Mutations in a nanobody modeled against a bacterial DUF2188 domain-containing protein

Target, DUF2188 domain-containing protein: MPWTKKEYPVSLKNFMAPVRNKAIDIANALLAEGTEEQRAIAIATAKAEEWASNRGIKVRKDNAPEVKK

Starting nanobody, numbered sequentially along the chain: QVQLQESGGGLVQAGGSLRLSCTVSGRTIDSGTFGWFRQAAGKGREFVAAMFWSVDLPYHTDSVKGRFTISKDSAKNTMYLQMNSLKPEDTAVYYCAHLERFRYDTGRPEVDNWGQGTQVTVSS

Predicted starting complex, target first:
């Protein structure tokens, strides 16, 4: 169930590695505390973006394809 | 066994600020999940905010979001609740707590240890 740097949700594919790794860490912490998986991924994604933006860290790879909903 | 001691409560005017402290003993705060609660006179204990220190991830209820901030001083094994833009509705005894579990998606805390509480009074 816990995500890794090698096995992570496809929605994180286009993040820069520091942002993706932060999202993985947050998602795993939320899962361990009982948050439902889909919600844990969504929260972790949003919080990792916020974390990166507040620090001036680039969030997504250059020319990455748009993620379709 | 985790023990918690709050301090820093007092009387403050509406619109003012106050910083509460919670000194933790028995474990480091750096890897735990901790929360703040409050209890107004005649009411039940209300959850206010939580922090996952391992990933530096806060959660705040809507009533305090944007006004309250959790921080820490690891050297003192102490966490803080910075309360800004205080309202008379924030008047309560404030408790810090160690959380056995916190469901981030529902905002549901499960407390295993409580502090003794500190009174915050906000006058209009």
């Amino acid at each position: 169930m816990p995500w890794t740097k090698k096995e992570y949700p496809v929605s994180l594919k286009n993040f820069m590695a520091p942002v993706r790794n932060k999202a993985i860490d947050i998602a795993n912490a939320l899962l361990a505390e009982g948050t439902e998986e889909q919600r844990a991924i969504a929260i972790a994604t949003a919080k990792a973006e916020e974390w990166a933006s507040n620090r001036g860290i680039k969030v997504r790879k250059d020319n990455a394809p748009e993620v379709k909903k | 066994q985790v023990q918690l001691q709050e301090s820093g409560g007092g009387l403050v005017q509406a619109g003012g600020s106050l910083r509460l402290s919670c000194t933790v003993s028995g474990r480091t705060i750096d890897s735990g999940t901790f929360g703040w609660f409050r209890q107004a006179a005649g009411k039940g204990r209300e959850f206010v905010a939580a922090m996952f220190w391992s990933v530096d991830l806060p959660y705040h209820t809507d009533s305090v979001k944007g006004r309250f901030t959790i921080s820490k001083d690891s050297a003192k094994n102490t966490m803080y609740l910075q309360m800004n833009s205080l309202k008379p509705e924030d008047t309560a005894v404030y408790y810090c707590a160690h959380l056995e579990r916190f469901r981030y998606d529902t905002g549901r805390p499960e407390v295993d240890n409580w502090g003794q509480g500190t009174q915050v009074t906000v006058s209009s």

All structures were computed, so every effect on binding is a prediction rather than a measurement.

Judged against the starting design, which was the first template, D56Y+L57N greatly diminished predicted binding. In CDR2, L57 had packed against target K47, while D56 only grazed target R55. The variant had no reliable pose. Replacing leucine with a polar amide may have removed useful nonpolar packing, but the two mutations were not separated.

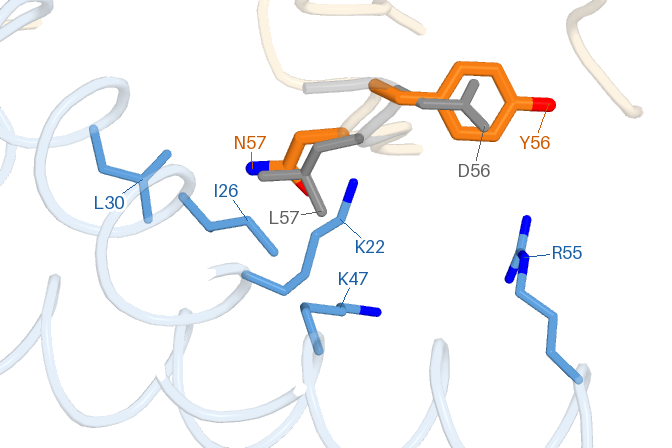
D56Y+L57N overlaid on the template pose near target K22, I26, L30, K47 and R55, with old side chains gray, new ones orange and target residues blue. The close-ups each come from a single predicted structure, whose polar contacts are dashed; some don't hold up in repeat predictions, and the text doesn't count them.

With F52I+D56V in place, the target was predicted to be engaged better than by the template. Binder F52 had packed against target L30 and E33, whereas I52 only brushed L30, and V56 made no persistent contact. These reduced contacts did not explain the gain. Both mutations were carried forward.

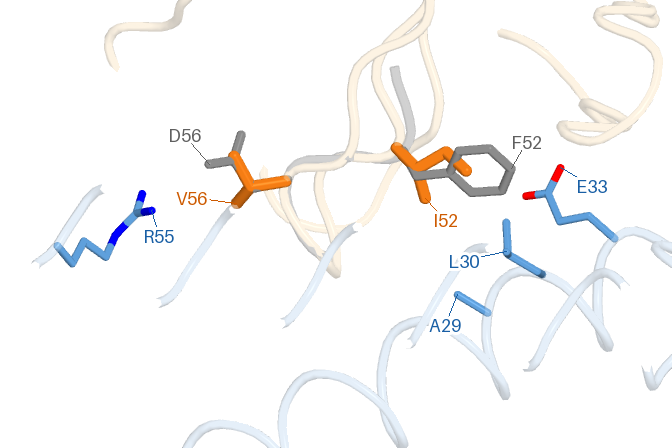
F52I+D56V with target A29, L30, E33 and R55.

With I52D+L57Q+D105T, modeled binding came out far weaker, and no pose was dependable. The variant put a charge beside hydrophobic target L30, made the partner of target K47 polar, and removed the CDR3 aspartate that lay against target T35 and R39. Any of these could have been costly.

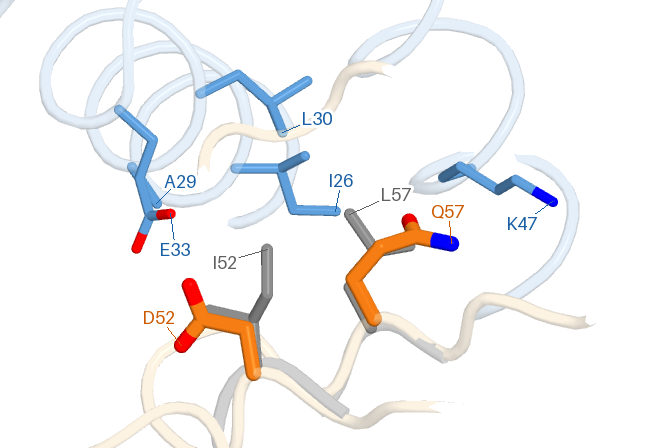
L57Q and I52D overlaid on the template pose, with target I26, A29, L30, E33 and K47.

The predicted outcome of S54Y+F102L+D105F was a large loss of binding. Binder S54 had lightly touched target A29, and the F102 backbone had hydrogen-bonded to target E33. The variant could not be placed reliably. Crowding at position 54 or loss of the acid near target R39 were possible causes, neither tested alone.

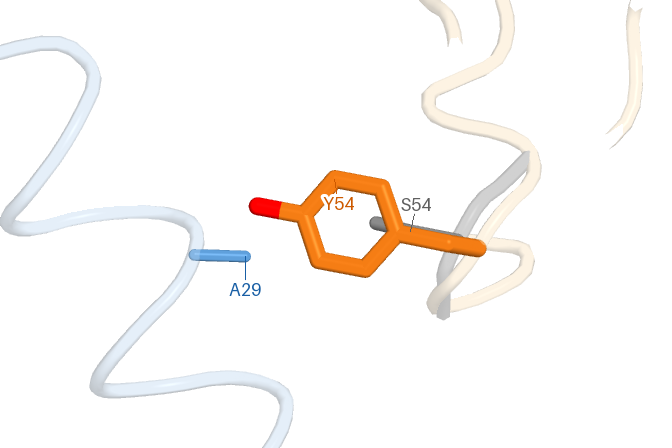
S54Y overlaid on the template pose beside target A29.

After S54R+Y104S, the complex was expected to form far less readily, and its pose was uncertain. Y104 in CDR3 had packed against the helical target residues L30 and I43. Serine was probably too small to cover this hydrophobic patch, although the long, charged arginine near target A29 may also have contributed.

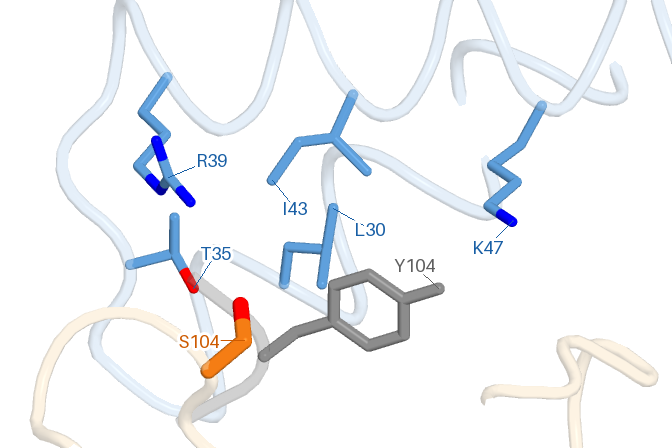
Y104S with target L30, T35, R39, I43 and K47.

For predicted binding, Y104L alone was very harmful, leaving no trustworthy pose. Leucine remained hydrophobic but lacked the reach, flat ring and hydroxyl of tyrosine. Hydrophobicity alone therefore seemed insufficient against target L30 and I43.

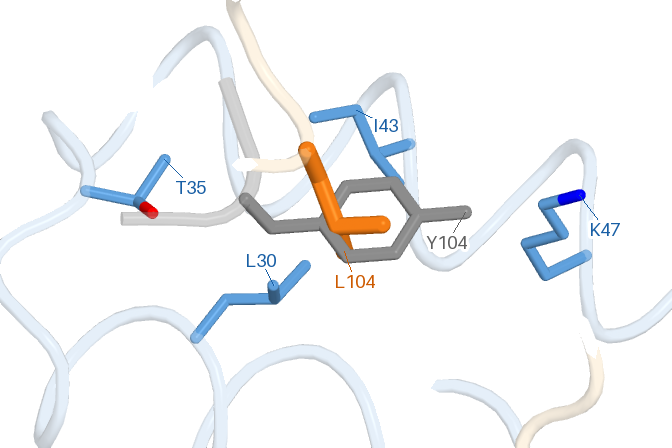
Y104L with target L30, T35, I43 and K47.

Relative to the template, W53V conferred essentially no change in predicted binding. Neither residue at this CDR2 position contacted the target steadily, consistent with the large ring being dispensable. The template kept W53.

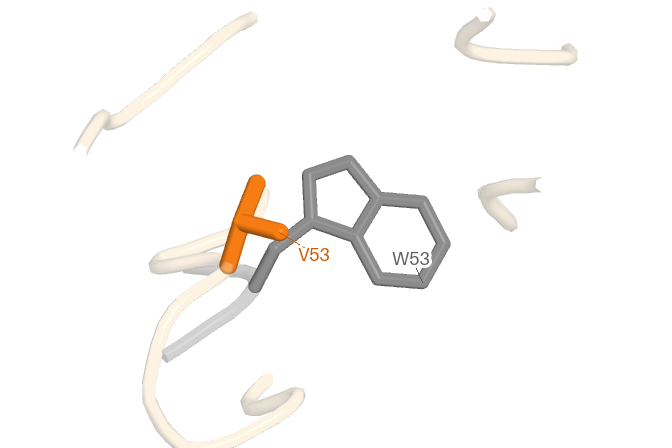
W53V, with no target residue close enough to be drawn.

With L57W in place, the modeled target was engaged far worse, and no reliable pose emerged. Binder leucine had rested against target K47, a residue whose long aliphatic stem can support nonpolar packing. Tryptophan was also hydrophobic, so its bulk or shape probably did not fit.

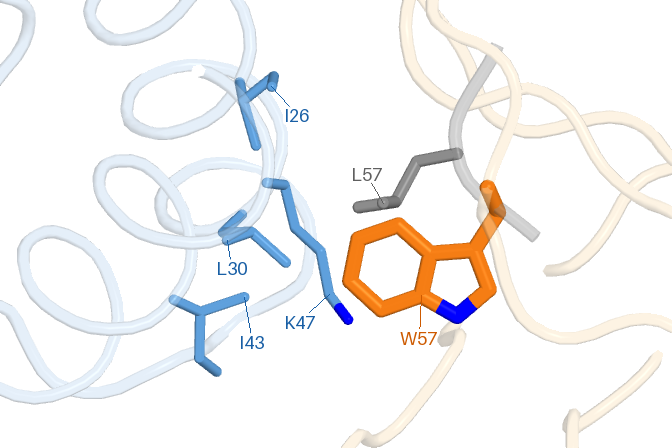
L57W with target I26, L30, I43 and K47.

With T33K, predicted binding came out stronger. This CDR1 threonine had hydrogen-bonded to target E33, and the lysine both packed against that glutamate and formed a salt bridge with it. The charge pairing apparently outweighed the loss of a hydrogen bond from binder R103 to the target G34 backbone. The variant became the template.

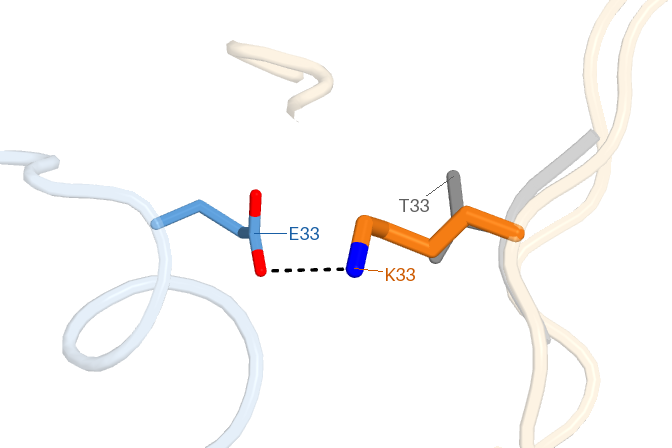
Binder T33K with target E33.

The computed outcome of V55I was a loss of binding. Like valine, this CDR2 isoleucine packed against target D25, I26 and A29 and made a backbone hydrogen bond to target K22. The unchanged contacts left the loss unexplained, though the extra carbon may have fitted less well against the helix.

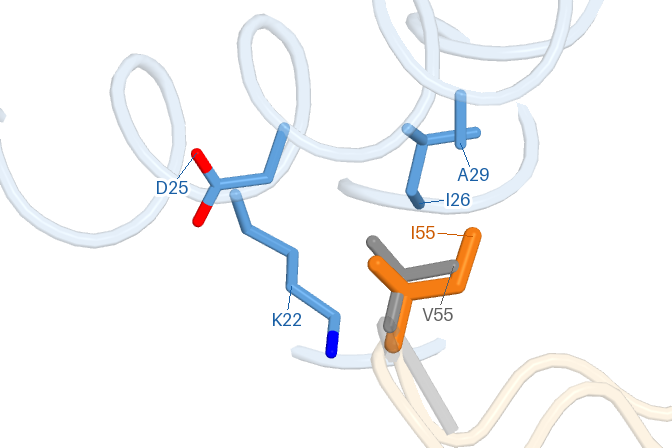
V55I with target K22, D25, I26 and A29.

After D30S+K33T+V56D, the complex was predicted to form less readily. Binder T33 lost the salt bridge to target E33, while binder D56 gained one with target R55. Position 30 in CDR1 had no steady contact before or after. The new charge pair did not rescue the variant, and losing K33 was a plausible cause given the earlier effect of T33K.

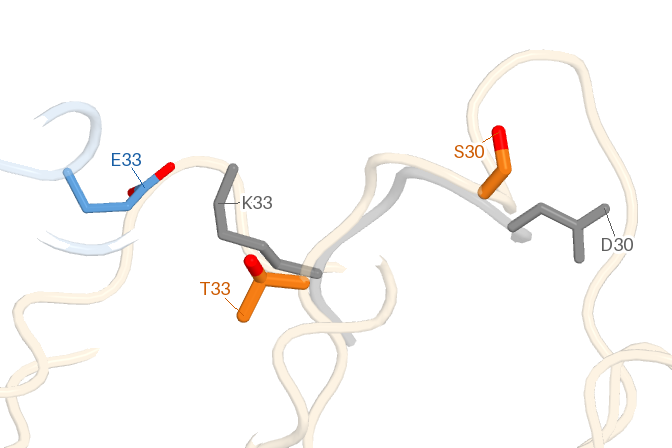
Binder K33T and D30S with target E33.

For modeled binding, D30S+W53V+D105E was beneficial. Binder positions 30 and 53 remained without steady contacts. E105 kept the aspartate's hydrogen bond to target T35 and its packing against T35 and R39, but not its salt bridge with R39. Nearby, binder R103 gained a hydrogen bond to the target E33 backbone, and Y104 gained one to target K47. The longer acid may have let CDR3 settle differently, but D105E was not tested alone. All three mutations entered the template.

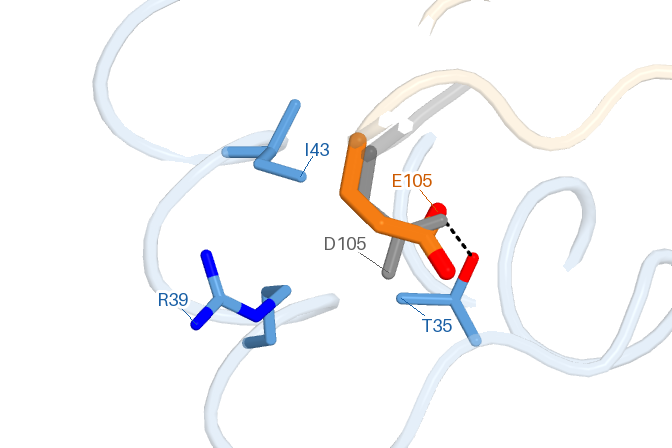
D105E with target T35, R39 and I43.

Compared with this template, I52L+V55F+E100Y sharply diminished predicted binding and gave no dependable pose. Binder I52 had lightly touched target A29, L30 and E33, and binder E100 had grazed E33. Since even isoleucine was unfavorable at position 55, phenylalanine may have crowded the target helix, although the other mutations could have shared the blame.

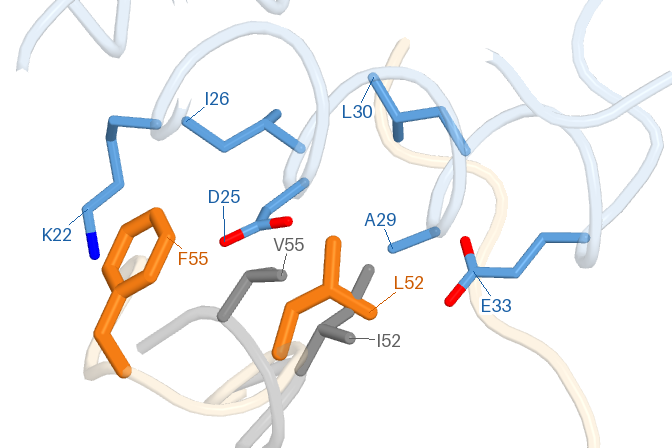
V55F and I52L with target K22, D25, I26, A29, L30 and E33.

With L57I in place, predicted engagement was far worse, and the pose was unresolved. Isoleucine matched leucine in size and hydrophobicity but branched closer to the backbone. Together with the other substitutions here, this suggested that packing against target K47, or the conformation of CDR2, depended on the particular shape of leucine.

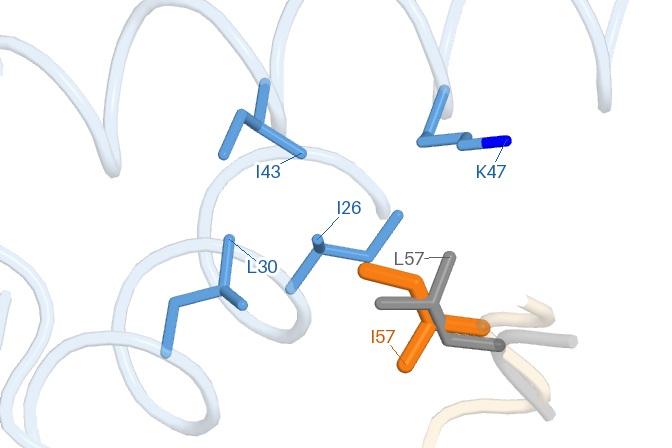
L57I with target I26, L30, I43 and K47.

With K33T+R101D+E105K, computed binding came out much weaker, with no reliable pose. The variant removed the binder's salt bridge to target E33, replaced the arginine that hydrogen-bonded to the E33 backbone with an acid, and put a lysine near target R39. Like-charge repulsion at both sites was plausible, but the individual effects were unknown.

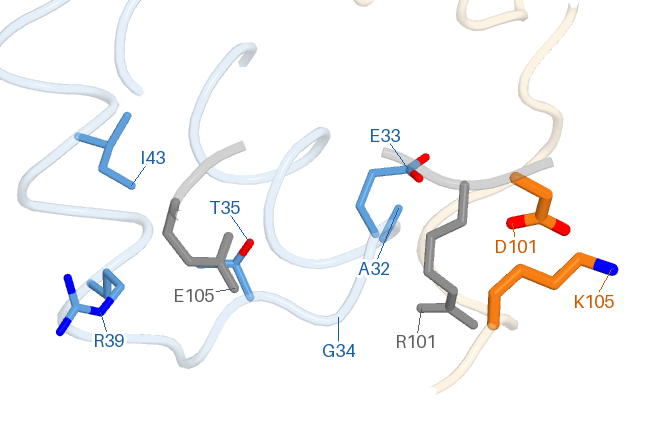
E105K and R101D overlaid on the template pose, with target A32, E33, G34, T35, R39 and I43.

The predicted outcome of R101Y+R103Y+Y104F was a large loss of binding, again without a trustworthy pose. Both binder arginines had hydrogen-bonded to the target E33 backbone. Phenylalanine kept the ring that had packed against target L30, I43 and K47 but lacked a hydroxyl to bond with K47. Loss of these polar interactions may have been responsible, though no single mutation could be blamed.

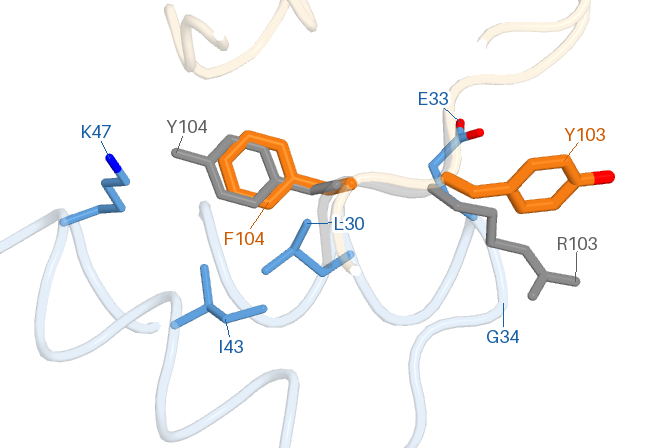
Y104F and R103Y with target L30, E33, G34, I43 and K47.

The best design carried D30S+T33K+F52I+W53V+D56V+D105E. It was predicted to bind far better than the starting nanobody, with moderate confidence in the modeled interface.

Final nanobody: QVQLQESGGGLVQAGGSLRLSCTVSGRTISSGKFGWFRQAAGKGREFVAAMIVSVVLPYHTDSVKGRFTISKDSAKNTMYLQMNSLKPEDTAVYYCAHLERFRYETGRPEVDNWGQGTQVTVSS

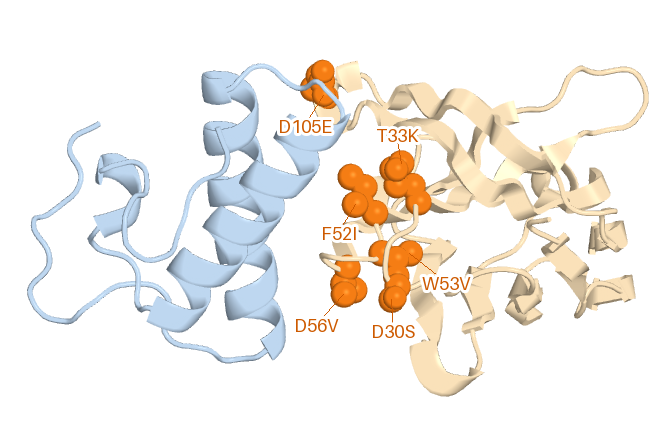
The final complex, with the target pale blue, the binder pale orange and side chains that differ from the start shown as orange spheres.

The predictions favored closely fitted side chains against the target helices: binder V55 on D25, I26 and A29, with its backbone bonded to K22; binder L57 on K47; and binder Y104 on L30, I43 and K47. Around target E33, they favored a lysine at binder position 33, the only gain traced to a single mutation. The best design also held the E33 backbone with R101 and R103, bonded to E33 through the F102 backbone, and placed E105 against target T35 and R39, although these roles were not tested singly. Binder position 53 tolerated a much smaller residue.

The predictions argued against enlarging V55 or replacing L57 or Y104, even with other hydrophobic residues. On the weaker evidence of combined mutations, they also disfavored bulk at binder position 54, removal of the CDR3 arginines and loss of the acid at position 105.